# Editing a minibinder against a Legionella phosphoribohydrolase

Our starting design was a 67-residue minibinder that rested its second and third helices, and the loop between them, against cytokinin riboside 5'-monophosphate phosphoribohydrolase from Legionella jordanis.

The target: MRSVAVFLSCQEIKNPVYLSAAEELGRCMAAKNIQLIYGGSSLGLMGNLARALLEKNGKVIGILTHHLREKELEQDGLSQLIFVDDIAQRLRCMRELADAFIAFPGGLGTMEELFNAWNEIRLGLCNKKLGLLNINGYYTPFLEFIAHMHEHGFVSLENKEKLIVAQQVETLLDLIF

The starting binder: GEKAVRREVRRLLRAARKAKKNGDEKSLKKLQKAFNRFQRRQKKAGPISIYPSKDARELFRIFRDVQ

Predicted complex (target, then binder):
């Protein structure tokens, strides 16, 4: 069974575009028998994604830190629960268990997870696919800055192309598998 | 304490290796549920993480593949 680590926020995002995309991602993963690996929260986009999978009898692994007690509303029905000591261990555990990674629209934590995975792929420490879900053009300014880094010689074209980008959930899943 | 936690992880790992070798999916699911309850008890009792150990990481990989 294939597994995908999804980097996304547990913030409550009211914009229906991102909510619908999270639910669509969960449904598509369940239909393709793809197991979710994520931060384990029942809150916000994290919760919406996990519940969409669980409602379709999909398998979900949650990796939570002991430190985030105010966010300890862990999702019910997880196939596997894993507690780790800190955020670095969480990222390492996600990388060890996942066959591929997807960054969903998110903030600073999502970007930390994205760059961590991308840099390991750049260094040859991981051969797994890394996807970026550019829902509603959310990441377009980020991709422009990456192109700028390339133009100034800080990111090679080869490494820039290791980030697989799509605007549609189904397209991205097809590209990373 | 930590010694008892490590002993329980090792016990679960030995059982999981055997069930995996034999293709015993029912036993793997039962072990996975028992491990989830164990993890919840450890969270409730205090902040003792088992992730860093090689035994725990192997156990997580075995359970990831449970159908």
């Amino acid at each position: 069974m294939r597994s995908v680590a999804v980097f996304l926020s547990c913030q409550e995002i009211k914009n229906p575009v991102y909510l619908s995309a999270a639910e669509e991602l969960g449904r598509c993963m369940a239909a393709k028998n793809i197991q979710l690996i994520y931060g384990g929260s029942s809150l916000g986009l994290m919760g919406n994604l996990a519940r969409a999978l669980l409602e379709k009898n999909g398998k979900v692994i949650g990796i939570l830190t002991h430190h985030l007690r105010e966010k300890e509303l862990e999702q019910d029905g997880l196939s596997q629960l894993i507690f780790v000591d800190d955020i670095a261990q969480r990222l390492r555990c996600m990388r060890e268990l996942a066959d591929a990674f997807i960054a969903f629209p998110g903030g600073l934590g999502t970007m930390e997870e994205l760059f961590n995975a991308w840099n390991e792929i750049r260094l040859g420490l991981c051969n797994k696919k890394l996807g970026l879900l550019n829902i509603n053009g959310y990441y377009t300014p980020f991709l422009e800055f990456i192109a700028h880094m390339h133009e100034h010689g800080f990111v090679s074209l080869e490494n820039k192309e290791k980030l697989i980008v799509a605007q549609q959930v189904e397209t991205l899943l097809d590209l990373i598998f | 304490g930590e010694k008892a936690v490590r002993r329980e992880v090792r016990r679960l790992l030995r059982a999981a290796r055997k069930a995996k070798k034999n293709g015993d999916e029912k036993s793997l699911k039962k072990l996975q549920k028992a491990f989830n309850r164990f993890q919840r008890r450890q969270k409730k009792a205090g902040p003792i993480s088992i992730y860093p150990s090689k035994d725990a990481r192997e156990l997580f990989r075995i359970f990831r593949d449970v159908q």

Helix 2 ran along target S79 to F83, the loop reached toward target D85 and C93, and helix 3 covered target I82 and L97. Every structure and binding outcome here was computed, with nothing measured at the bench. Each trial edited the best design so far, which I'll call the parent sequence.

## Trial 1: R57M and R61K

On helix 3, binder R57 formed a salt bridge with target E96 but sat near the target's positive R92, while binder R61 grazed target L97. The prediction for this variant was no real gain, no real loss, so the parent sequence stayed. M57 nestled against target C93, E96 and L97, and K61 took over the salt bridge, perhaps making an even trade.

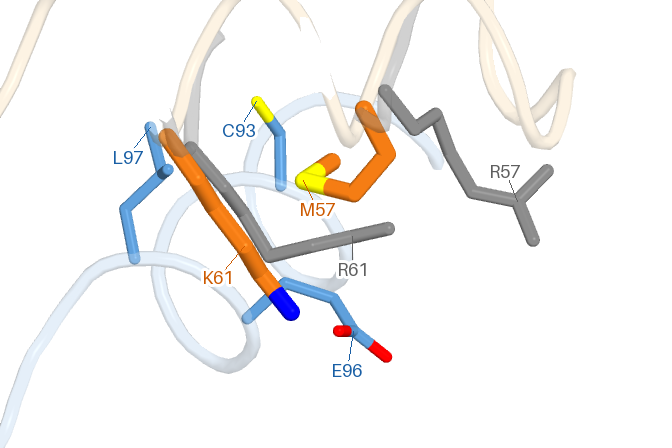
R57M and R61K beside target C93, E96 and L97, with old side chains gray, new ones orange and target residues blue. Dashes in these pictures mark polar contacts in a single prediction; the text follows the consensus of the predictions, so the two can differ.

## Trial 2: Y51F and F63A

The binder's loop residue Y51 touched target V84, Q89 and C93, hydrogen-bonding to E96 and the C93 backbone. F63, on helix 3, leaned on target Q80. This was probably a much worse binder, and it was dropped. It could not be placed reliably, so we cannot tell whether the missing hydroxyl or the missing ring mattered more.

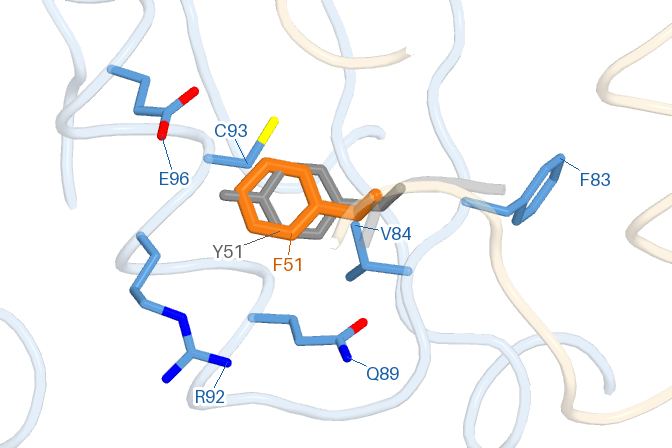
Y51F with target V84, Q89, C93 and E96.

## Trial 3: Q32R and Y51A

Binder Q32, on helix 2, hydrogen-bonded to the target's S79 backbone, and Y51 lay against target V84, Q89 and C93. What followed for predicted binding was essentially no net effect, and neither edit was kept. R32 rested on target S79, while A51 only brushed target D85 and Q89. Either the tyrosine was dispensable or the arginine made up for it.

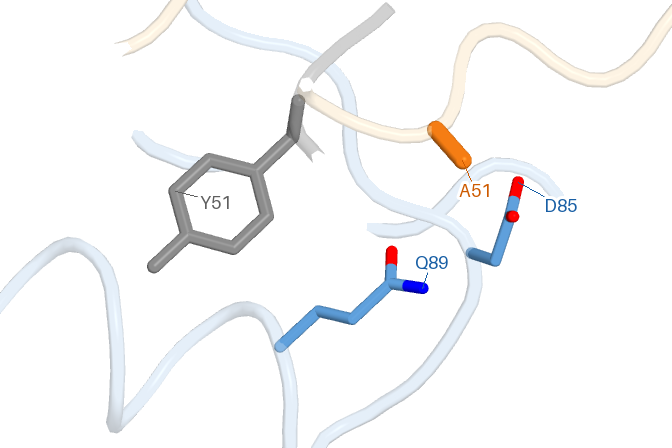
Y51A near target D85 and Q89, with the old binder laid onto the new pose.

## Trial 4: N36E and F63H

From helix 2, binder N36 hydrogen-bonded to the target backbone at S79 and L81, while binder F63 touched Q80 between them. These edits yielded a binder expected to grip far less firmly than the parent sequence, and were discarded. No dependable arrangement emerged. Glutamate cannot donate hydrogen bonds as asparagine does, which may have mattered, though F63 was also replaced in trial 2.

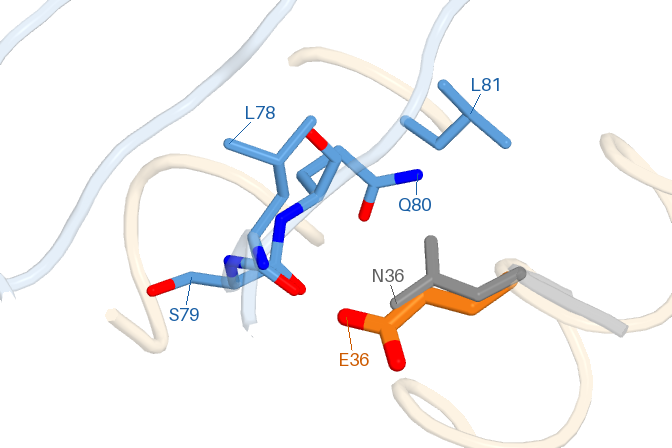
N36E beside target L78 to L81, with the variant laid onto the earlier design's pose.

## Trial 5: S49V and R64L

In the binder's loop, S49 hydrogen-bonded to target D85. R64, on helix 3, lay across target I61 and L97 and bonded to the L97 backbone. The pair was unfavorable for predicted binding and was set aside. V49 touched target H66, V84 and D85, while L64 lost target I61 and the bond to L97. Greasy contacts apparently could not replace the polar ones.

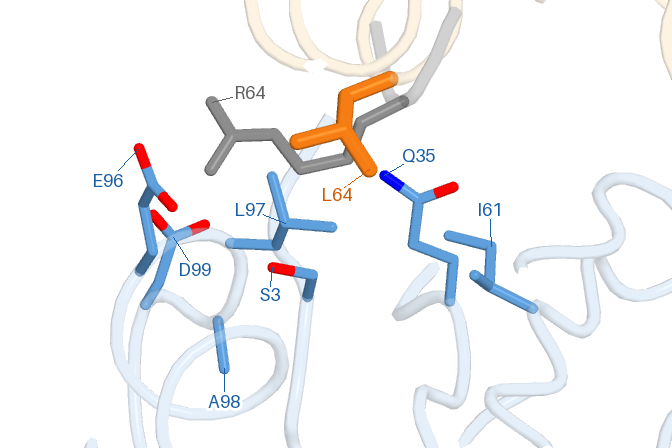
R64L among target Q35, I61 and L97.

## Trial 6: Y51L and R61Q

Binder Y51 spanned the target from V84 to E96, whereas R61 hardly reached target L97. This variant was one to drop, predicted to bind worse. L51 retained only target V84, and Q61 stayed marginal. It is tempting to blame the lost tyrosine contacts, but alanine lost them too, so contacts alone don't explain this.

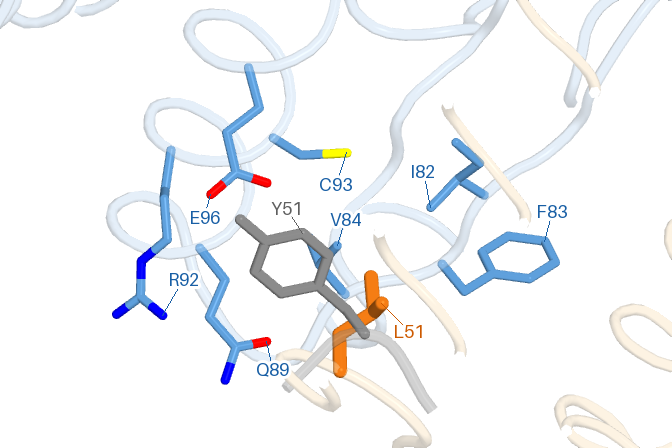
Y51L with target V84, Q89, C93 and E96.

## Trial 7: K43H and S53F

Binder K43, on helix 2, paired with target E74 and touched target F83. S53, in the loop, had no lasting target contact. The result was probably a better binder, and it became the parent sequence. H43 gave up the salt bridge, stayed against target F83, and added packing and hydrogen bonds with target H66 and R69. A compact polar ring plausibly suited that patch. F53 found no steady partner, but an indirect contribution remained possible.

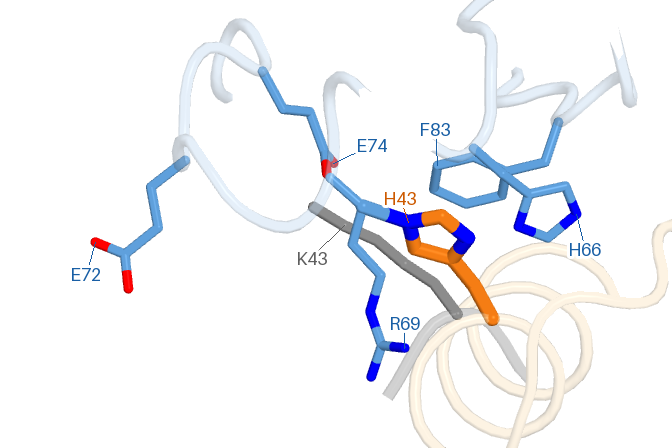
K43H among target H66, R69, E74 and F83.

## Trial 8: R57M and R64K

Binder R57 now only skimmed target E96, while R64 still held target Q35, I61 and L97. What followed these edits was a large predicted impairment, and both were left behind. M57 again met target C93, E96 and L97. K64 kept its packing but lost both hydrogen bonds, and binder N36 lost its bonds to the target backbone, suggesting a disturbance across the interface.

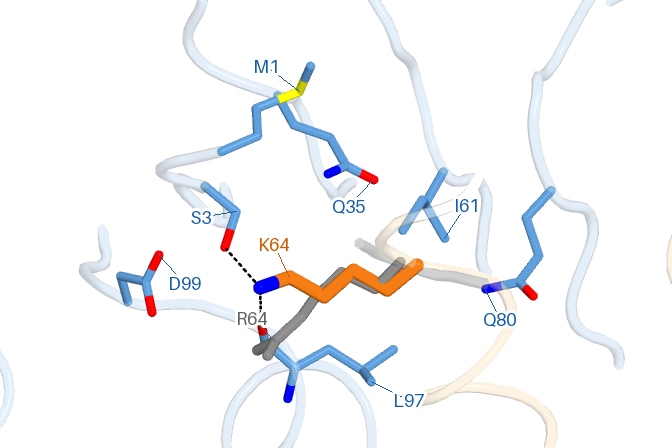
R64K near target Q35, I61 and L97.

## Trial 9: Q32R and R57M

Binder Q32 bonded to the target's S79 backbone, and R57 sat at the fringe of target E96. The edits yielded a weaker modelled grip, so the parent sequence stood. R32 preserved the bond and added packing, while M57 covered target C93, E96 and L97. Notice that contacts grew, leaving the decline unexplained.

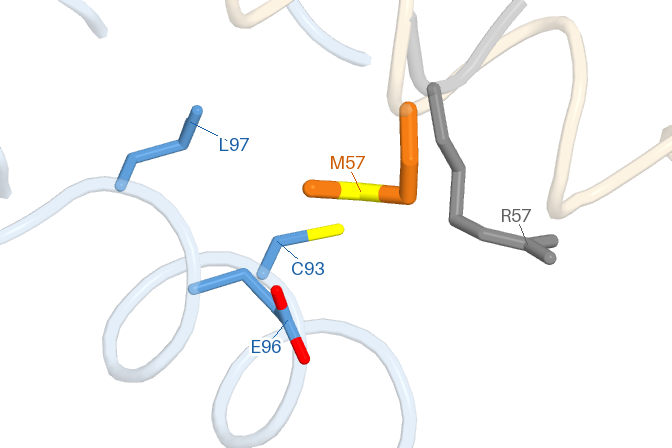
R57M beside target C93, E96 and L97.

## Trial 10: R64K and Q67P

Binder R64 bonded to the target's L97 backbone, and the terminal Q67 used its own backbone to bond to target K59. These edits were computed to be unfavorable for binding and were not retained. P67 kept its bond. K64 gained a salt bridge with target D99 but lost the L97 bond, hinting that charge alone could not stand in for arginine.

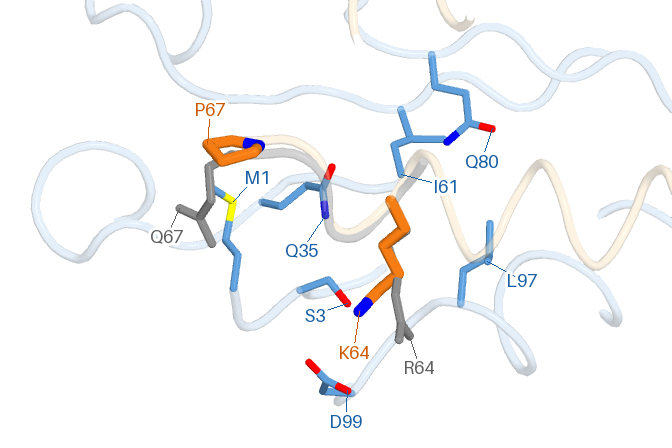
R64K and Q67P with target Q35, I61, L97 and D99.

## Trial 11: R40M and R57V

On helix 2, binder R40 formed a salt bridge with target E74 and touched target L81. Binder R57 scarcely met target E96. This variant was a discard, predicted to bind far worse. M40 lay against target E74 and F83, and V57 remained peripheral. With binder K43 already gone, removing another positive partner of E74 may have been costly, though binder Q39 and S49 also lost hydrogen bonds.

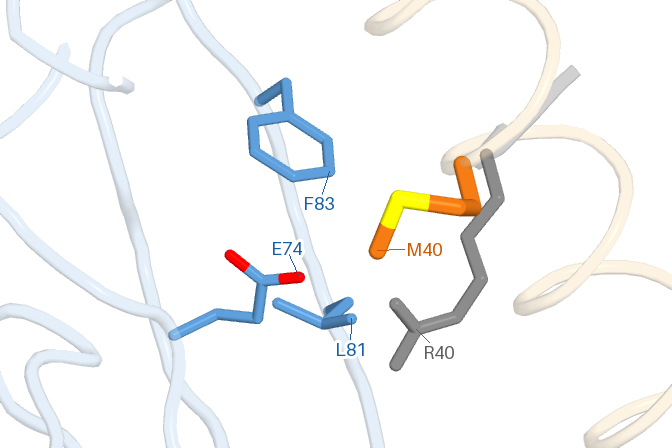
R40M beside target E74, L81 and F83.

## Trial 12: P47D and L59E

The binder's loop residue P47 lightly touched target H66 and D85, and L59, on helix 3, just reached target Q80. This was probably a far worse binder, and it went no further. Its placement was too uncertain to read. Aspartate may have repelled target D85, or losing proline may have loosened the loop, but L59E could equally have been responsible.

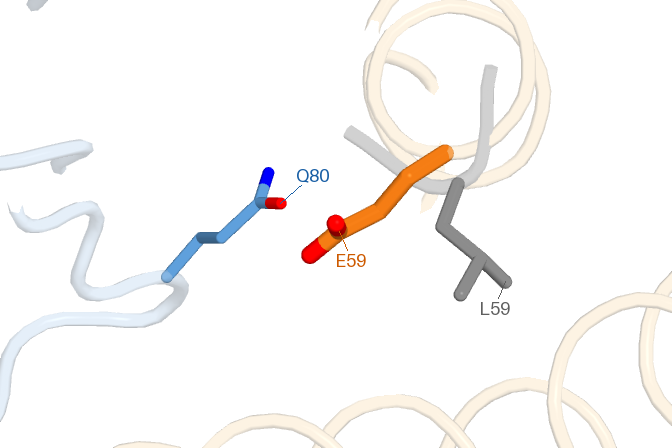
L59E near target Q80, with the variant laid onto the earlier design's pose.

## Trial 13: Q32R and R61K

Binder Q32 still bonded to the target's S79 backbone, and R61 grazed target L97. What followed was an enhancement of predicted binding, and this became the parent sequence. R32 kept the bond and added packing despite the target's nearby positive K59, and binder N36 settled against target L81. K61 made little contact. Snugger helix 2 packing may have helped, but Q32R had brought no gain with other partners, so it cannot take sole credit.

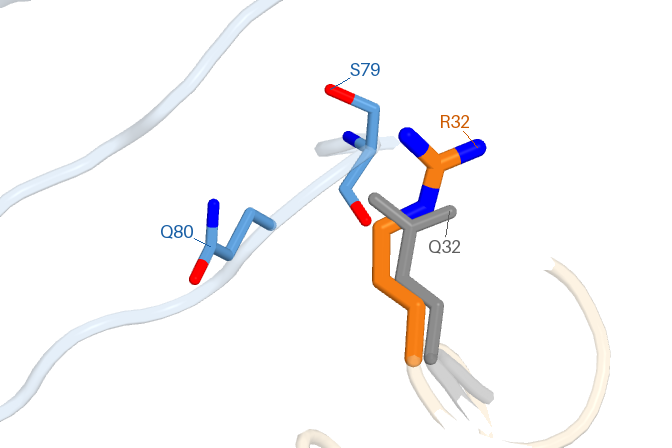
Q32R beside target S79 and Q80.

## Trial 14: I48S and R64K

Binder I48, in the loop, had no consistent target partner, while R64 engaged target Q35, I61 and L97. The edits yielded a binder predicted to hold much less firmly, and were dropped. S48 brushed target D85. K64 kept the L97 bond this time but lost the one to target Q35, and binder Q39 lost its bonds to target L81 and F83. Either edit may have shifted how the binder sat.

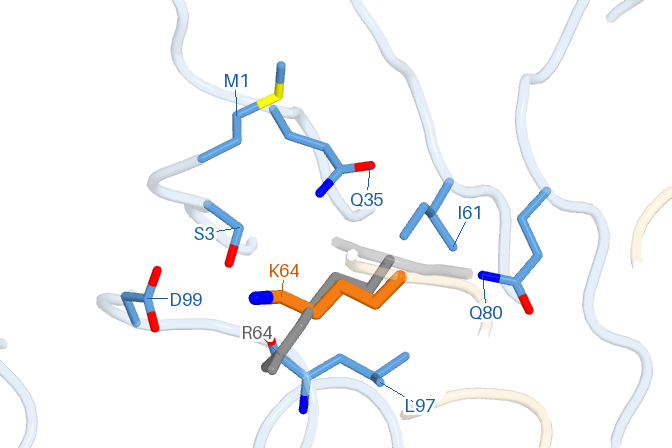
R64K with target Q35, I61 and L97.

## Trial 15: F60L and Q67S

On helix 3, binder F60 covered target I82 and L97 and bonded through its backbone to target Q80. Binder Q67 bonded to target K59. The pair was unfavorable for modelled binding, leaving the parent sequence in place. S67 preserved its backbone bond, but L60 retained only target I82. Leucine was probably too small to span that hydrophobic patch.

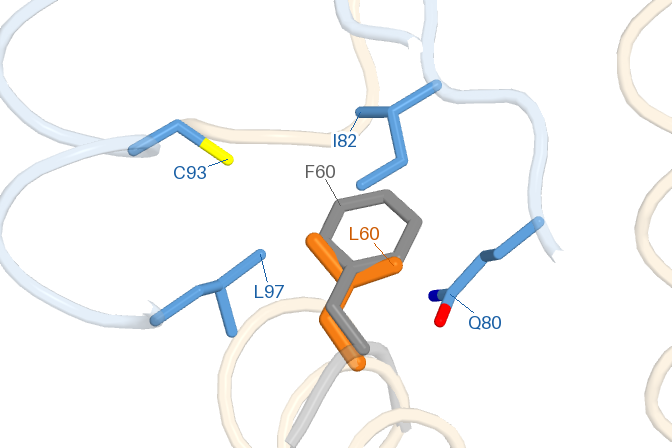
F60L among target Q80, I82 and L97.

## Q32R, K43H, S53F and R61K together

The best design came from trial 13 and carried these four edits. It was predicted to bind far better than the start, with a confidently modelled interface.

The final binder: GEKAVRREVRRLLRAARKAKKNGDEKSLKKLRKAFNRFQRRQHKAGPISIYPFKDARELFKIFRDVQ

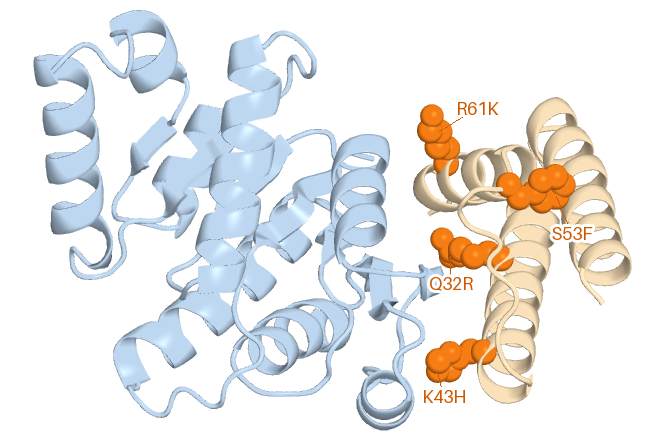
The whole final complex, with the target pale blue, the binder pale orange and side chains that differ from the start as orange spheres.

So what did this target want? On binder helix 2, the predictions favored hydrogen-bonding side chains, R32, N36 and Q39, along the target backbone from S79 to F83. They also favored a positive R40 facing target E74 and a polar ring, H43, between target H66 and F83. In the binder's loop, S49 offered a hydroxyl to target D85, and Y51 made broad contacts, though alanine was tolerated alongside Q32R. On helix 3, the preference was for aromatic F60 over target I82 and L97, and for R64 across target I61 and L97.

Because edits came in pairs, the warnings are tentative. The predictions went against every variant that replaced binder R64, even with lysine, both that replaced F63, and both that introduced acidic residues. Hydrophobic side chains at binder position 57 never accompanied a gain, even when they added contacts.